Designing a nanobody against a bacterial DUF4314 domain-containing protein

Target, a bacterial DUF4314 domain-containing protein: MSNKTSKFRPGDIVRVLNGVRDPDFQANIGGWSGKVEEVDLIEDGSWLYTIVWDQDTLSVAGDDYESECERNNLDFERIYLEEKDLELIIISGSDNNDSFLA

Starting nanobody, numbered sequentially along its chain: QVQLQESGGGLVAAGGSLRLSCAASGNTLIIRTTGWYRQAPGKERELVASIISGGYANYADSVKGRFTISRDNAKNTVYLAMASLKPEDTAVYYCAAANPDSSSLLGRNEGDYDYWGQGTQVTVSS

In silico complex, binder last:
Amino acid sequence: MSNKTSKFRPGDIVRVLNGVRDPDFQANIGGWSGKVEEVDLIEDGSWLYTIVWDQDTLSVAGDDYESECERNNLDFERIYLEEKDLELIIISGSDNNDSFLA
Amino acid sequence: QVQLQESGGGLVAAGGSLRLSCAASGNTLIIRTTGWYRQAPGKERELVASIISGGYANYADSVKGRFTISRDNAKNTVYLAMASLKPEDTAVYYCAAANPDSSSLLGRNEGDYDYWGQGTQVTVSS
């Protein structure tokens, strides 16, 4: 393994840092949380994360967020954010405390 | 069901520019990833560029700095702006789109795409 290693893994629970806004229509998403579904290395060498919002987050986001996503042909249950916008809450159960990247 | 319609192909002199459009219709799904592929005569189809929500894009090395993929979410349309065109860019260009459940976010693998357009010919003359 000689490739750059991501900070978060699929299954990790993460929270969006304060001040972060949705990149498509600028909704305030600071403090929202969800599970990492997929991790991708993007062209500029940074990591891009697919995050599935948890139920508490979806409740807070409400119908207005869902409607805005629908108008923009976006999935309101998922978002794609860079590593710098996220912090870890819970390490995935199968990759517990032995993960050197958590 | 999603239908993809490419437009904007044609004949252009080397060094010229073209812009391809890929319009999605069918009261469309949430499309996670849209990509452009191309196939030159006698060659395998190859990824040119892909884009997801938030504007994150991936490019083949051969087109970096010359091609730009972009998207208009409200119109469900993806564009490929091609500049500094070379004869080796001659190919049929295909638009492809992936459902949210595809196995790859950036769509680097042809099998990640569920829907394909009919293709548009781009010919770059020397």
């Amino acid at each position: 393994m000689s490739n750059k290693t991501s900070k978060f893994r699929p299954g990790d629970i993460v929270r969006v840092l304060n001040g972060v806004r949705d990149p498509d229509f600028q909704a305030n998403i600071g403090g929202w949380s969800g599970k990492v579904e997929e991790v991708d290395l993007i062209e500029d060498g940074s990591w891009l994360y697919t995050i599935v919002w948890d139920q508490d987050t979806l409740s807070v986001a409400g119908d207005d967020y869902e409607s805005e996503c629908e108008r923009n042909n976006l999935d309101f249950e998922r978002i794609y954010l860079e590593e710098k916008d996220l912090e870890l809450i819970i390490i995935s159960g199968s990759d517990n405390n032995d993960s050197f990247l958590a | 069901q999603v239908q993809l319609q490419e437009s904007g192909g044609g004949l252009v002199a080397a060094g010229g520019s073209l812009r391809l459009s890929c319009a999605a219709s069918g009261n469309t799904l949430i499309i996670r990833t849209t990509g452009w592929y191309r196939q030159a005569p006698g060659k395998e189809r190859e990824l040119v560029a892909s884009i997801i929500s938030g504007g994150y894009a991936n490019y083949a090395d051969s087109v970096k700095g010359r091609f730009t993929i972009s998207r208009d979410n409200a119109k469900n349309t993806v564009y490929l702006a091609m500049a500094s065109l070379k004869p080796e860019d001659t190919a049929v260009y295909y638009c492809a789109a992936a459902n949210p459940d595809s196995s790859s976010l950036l769509g680097r693998n042809e099998g990640d795409y569920d829907y394909w357009g009919q293709g548009t010919q781009v010919t770059v003359s020397s």

All structures and binding effects here are computed predictions, not laboratory measurements.

Trial 1. What does Y56Q, in the binder's CDR2, do to the starting design?

Prediction: Computed binding goes down, so Y56 stays. The tyrosine rests against target I42, L48 and E82, whereas the glutamine variant cannot be placed reliably. A smaller, polar side chain probably covers this partly hydrophobic patch poorly.

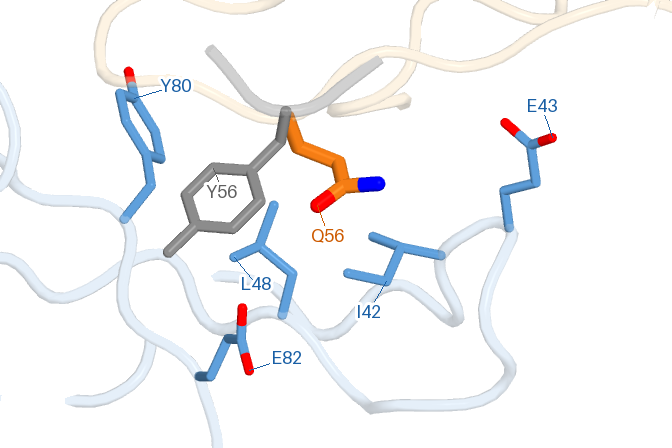
Y56Q overlaid on the earlier pose, with the old side chain gray, the new one orange and target I42, L48, Y80 and E82 blue. The close-ups each come from a single predicted structure, whose polar contacts are dashed; the description keeps to bonds found in a majority of the models.

Trial 2. How does S53R, also in CDR2, fare?

Prediction: The variant is expected to be a stronger binder and becomes the running best. Serine only grazes the target. Arginine forms salt bridges with target D22 and D24, lies against L74 and Y80, and hydrogen-bonds to Y65 and the backbones of D75 and R78. Its reach and positive charge appear to suit this acidic loop.

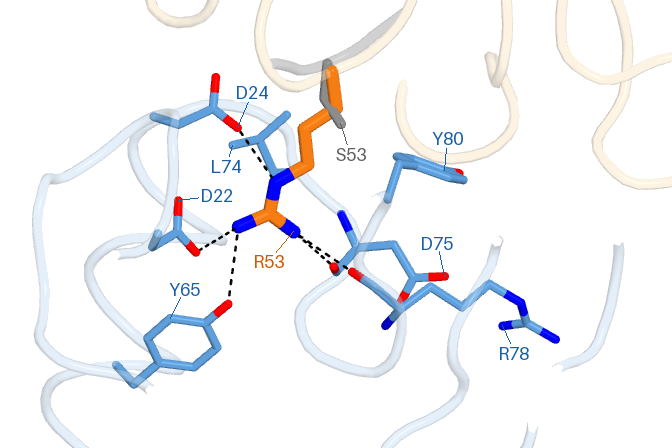
S53R among target D22, D24, Y65, L74 and Y80.

Trial 3. Does D101E in CDR3 make a difference?

Prediction: It is predicted to be harmless but brings no gain, and is not kept. Neither acid holds a steady target contact, which may explain why the extra length matters little.

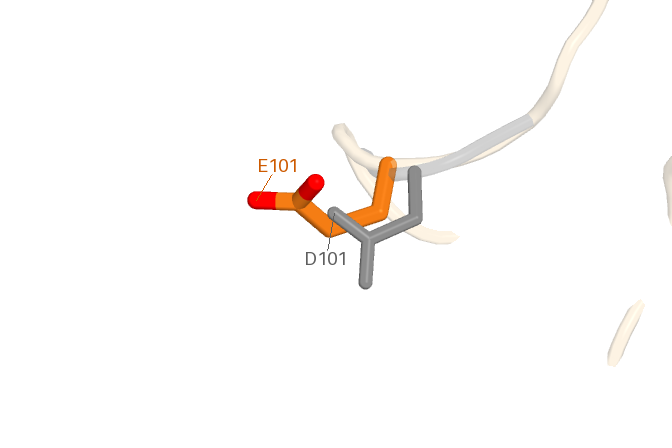
D101E, with no target residue near enough to draw.

Trial 4. What follows from L29V in CDR1?

Prediction: Computed binding stays about level, and L29 remains. Leucine brushes target N73 and L74, and valine only N73, so there seems to be little packing to lose.

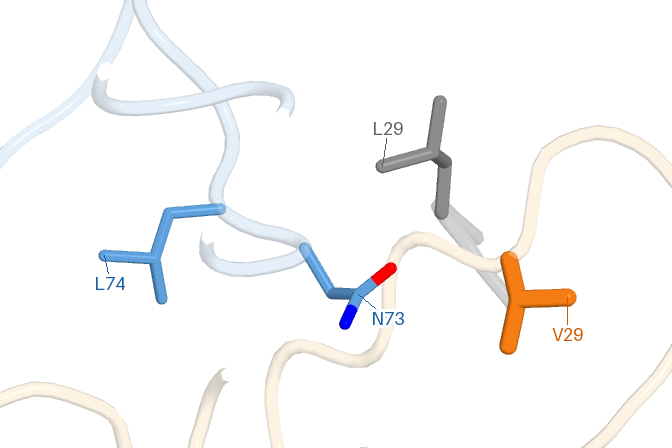
L29V beside target N73 and L74.

Trial 5. What happens with L106F in CDR3?

Prediction: The change is predicted to be very harmful and is dropped. Leucine sits against target I42 and makes a backbone hydrogen bond to target D40. With phenylalanine, no convincing complex emerges, perhaps because the ring is too bulky to fit beside this strand.

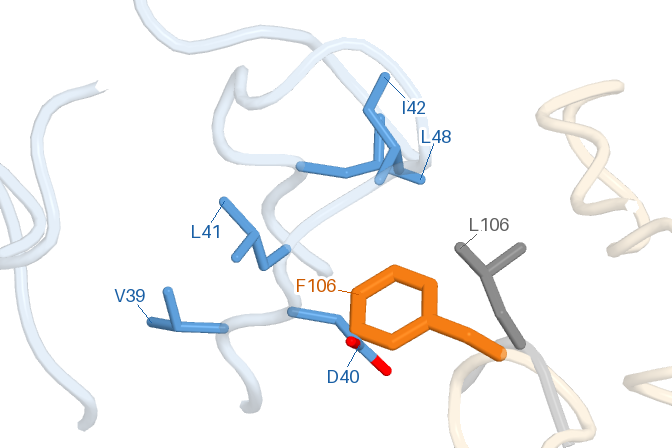
L106F overlaid on the earlier pose, near target D40, L41 and I42.

Trial 6. How do I52V in CDR2 and D101E and L105I in CDR3 act together?

Prediction: Computed binding goes up, and all three enter the running best. Binder I105 retains leucine's packing with target D40, L48 and Y80, adds E38, V39 and Y49, and moves its backbone hydrogen bond from E38 to D40. Binder V52 keeps target Y80 but loses L48, while binder E101 has no steady partner. Elsewhere, binder R53 loses its bond to target Y65. The broader packing of I105 is a plausible cause, but the trial does not isolate it.

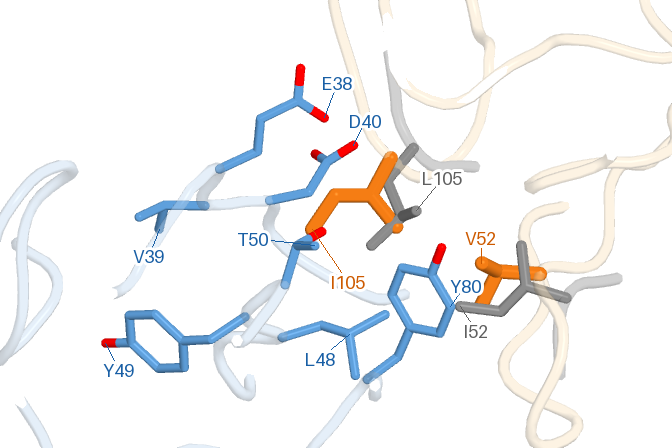
L105I and I52V with target E38, V39, D40, L48, Y49 and Y80.

Trial 7. What is the effect of G111E in CDR3?

Prediction: The variant is expected to bind about equally well, and G111 stays. Neither residue steadily touches the target, so the added charge probably lies outside the interface.

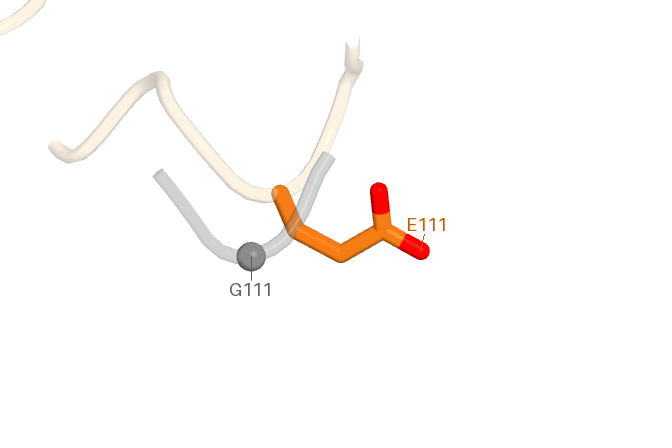
G111E, with no target residue within drawing range.

Trial 8. How does the design respond to V52K in CDR2?

Prediction: Computed binding goes down sharply, so V52 is retained. Valine leans on target Y80, while the lysine variant finds no dependable binding position. Burying a charge against that ring is a likely cost.

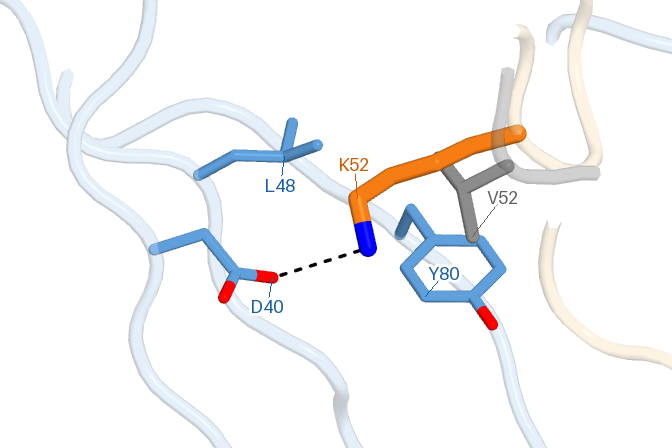
V52K near target D40, L48 and Y80.

Trial 9. What about Y59R in CDR2?

Prediction: This change is predicted to be helpful and is carried forward. Arginine preserves tyrosine's backbone hydrogen bond to target E43 and adds a salt bridge to the same residue. That charge pairing probably supplies the gain.

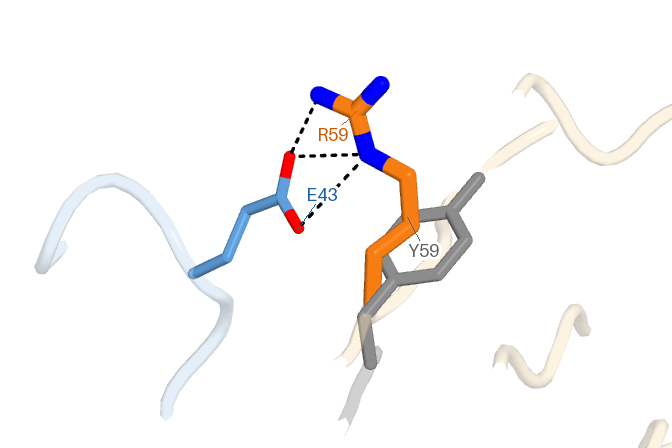
Y59R beside target E43.

Trial 10. What does Y56K do in CDR2?

Prediction: A much weaker binder is expected, and Y56 stays. Lysine still touches target L48 and E82 and even forms a salt bridge with E82, but it loses target Y80. Together with Y56Q, this suggests that the broad aromatic surface matters more here than polarity or matching charge.

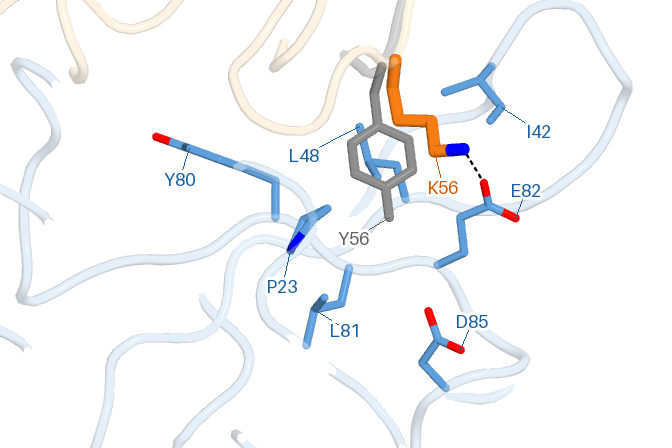
Y56K with target I42, L48, Y80 and E82.

Trial 11. What comes of combining R32Y in CDR1, Y56E in CDR2 and L106G in CDR3?

Prediction: The set is predicted to be very harmful and is discarded. No reliable complex is modelled. The changes remove an arginine paired with target E38, a ring covering target L48, Y80 and E82, and a leucine against target I42. Binder E56 might also repel target E82, but the blame cannot be apportioned.

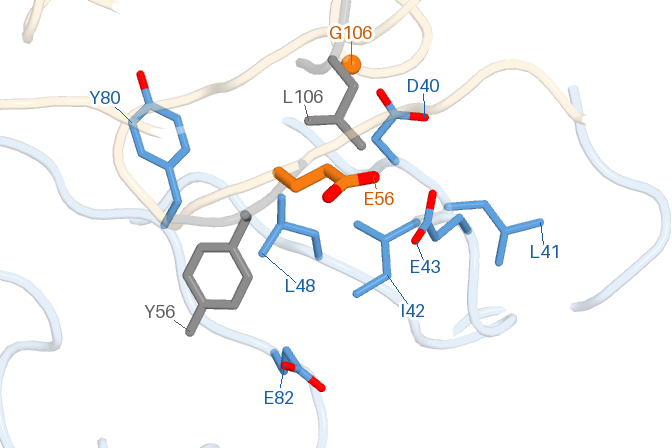
Y56E and L106G overlaid on the earlier pose, near target D40, I42, L48, Y80 and E82.

Trial 12. How does L29V in CDR1 fare in the present running best?

Prediction: Computed binding again hardly moves, and L29 stays. Leucine now packs against target N73 and L74, while valine merely skims N73, and binder Y56 loses contact with target Y80. These particular contacts seem dispensable.

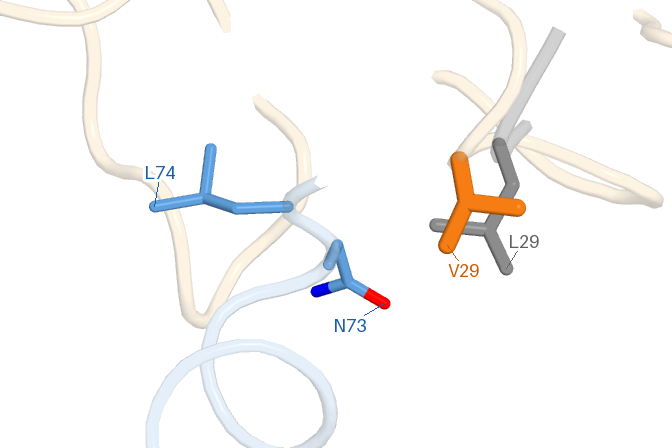
L29V next to target N73 and L74.

Trial 13. Does P100S in CDR3 alter the outcome?

Prediction: Computed binding goes up, and S100 joins the running best. Both residues only graze target E38, so the contacts do not explain the gain. Relaxing proline's constraint on the loop is one possibility.

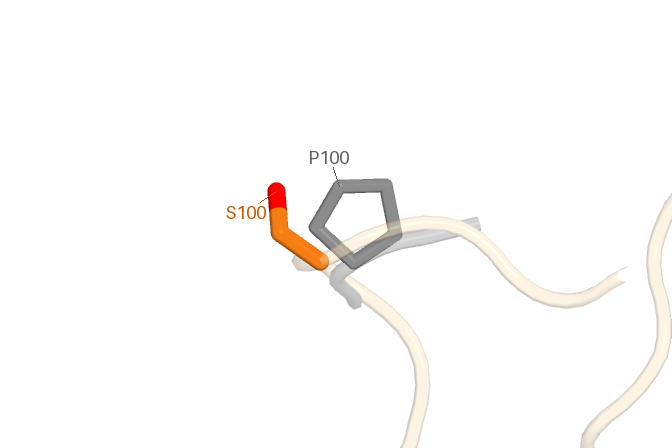
P100S, with no target residue close enough to show.

Trial 14. What happens when R59Y returns tyrosine to this CDR2 position?

Prediction: The reversal is predicted to be very harmful, so R59 remains. The salt bridge and backbone hydrogen bond to target E43 give way to a glancing contact, reinforcing the inference that positive charge is valuable here.

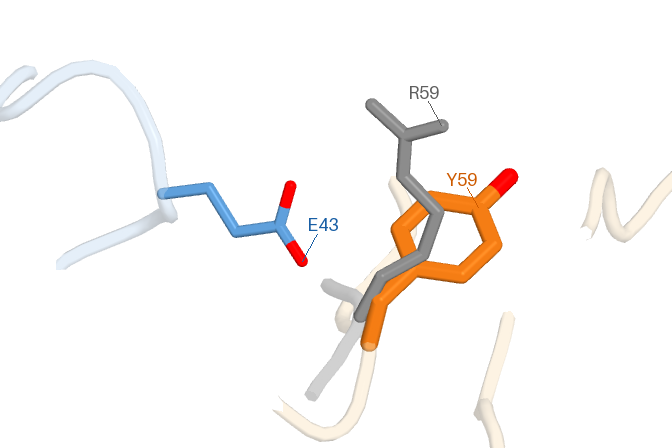
R59Y beside target E43.

Trial 15. What is the joint effect of V52L and R53K in CDR2 and R108P in CDR3?

Prediction: The variant is expected to be a far weaker binder, and none of its changes is kept. It has no trustworthy placement on the target. Leucine may crowd target Y80, and lysine may not reproduce arginine's bonds to target D22, D24, D75 and R78. Proline cannot replace the salt bridge to target D40, and may also forfeit the hydrogen bond to the backbone of L41. Any of these could be responsible.

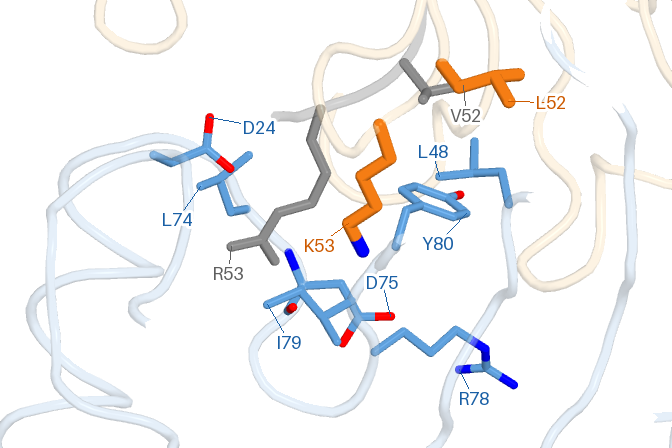
R53K and V52L overlaid on the earlier pose, near target D24, L74, D75, R78 and Y80.

Trial 16. Where does A57F in CDR2 lead?

Prediction: It is predicted to be helpful and is adopted. Alanine lightly touches target E43, and phenylalanine lightly touches both I42 and E43. Such faint contacts offer no clear explanation.

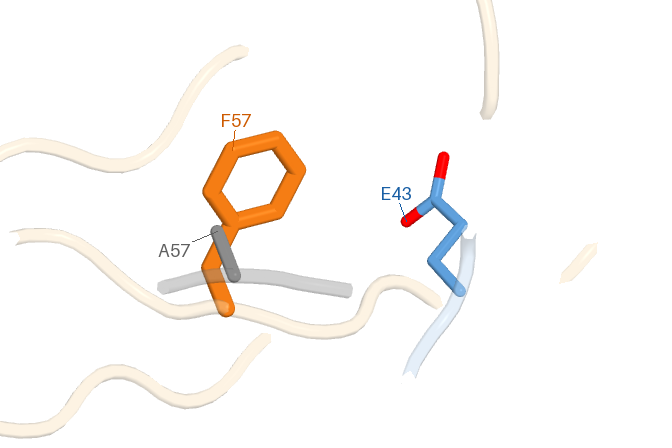
A57F near target E43.

Trial 17. How does R108F in CDR3 compare with the running best?

Prediction: Computed binding goes down, and R108 is retained. Arginine now forms a salt bridge with target E38, whereas phenylalanine finds no lasting contact. Binder E101 also loses target E37 and E38, and binder A74 its backbone bond to target N73. The acidic strand apparently prefers a positive partner here.

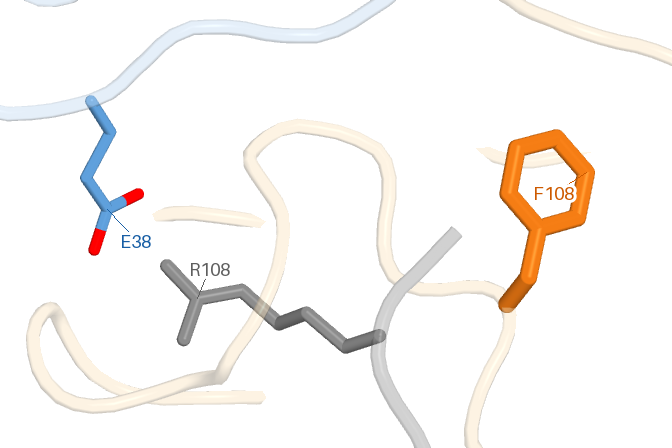
R108F beside target E38.

The overall best comes from trial 16 and carries I52V, S53R, A57F, Y59R, P100S, D101E and L105I. It is expected to be a much stronger binder than the starting design, and its interface is modelled with confidence.

Final nanobody: QVQLQESGGGLVAAGGSLRLSCAASGNTLIIRTTGWYRQAPGKERELVASIVRGGYFNRADSVKGRFTISRDNAKNTVYLAMASLKPEDTAVYYCAAANSESSSILGRNEGDYDYWGQGTQVTVSS

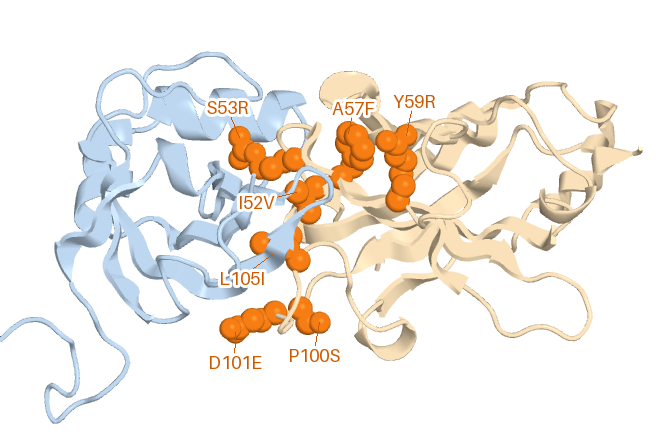
The whole final complex, with the target pale blue, the binder pale orange and side chains that differ from the start as orange spheres.

The predictions favor a binder that meets this target's acidic residues with arginine. Binder R53 pairs with target D22 and D24, binder R59 with target E43, and binder R108 with target E38, each supported by a single-change trial. Binder R32 also pairs with target E37 and E38, though it is never changed alone.

Around target I42, L48 and Y80, the predictions favor closely fitted packing: an aromatic ring at binder position 56, a compact branched side chain at 52, and leucine at 106. Binder I105 packs broadly here, and the backbone of binder residues 105 to 107 hydrogen-bonds to target D40. Binder F57 and S100 are favored for less evident reasons, while positions 29, 101 and 111 tolerate the changes tried.

The predictions argue against giving the binder lysine at 52, glutamine or lysine at 56, or phenylalanine at 106, and against trading its R59 or R108 for an aromatic residue. Salt bridges appear most useful where they add to the interface without displacing its hydrophobic packing.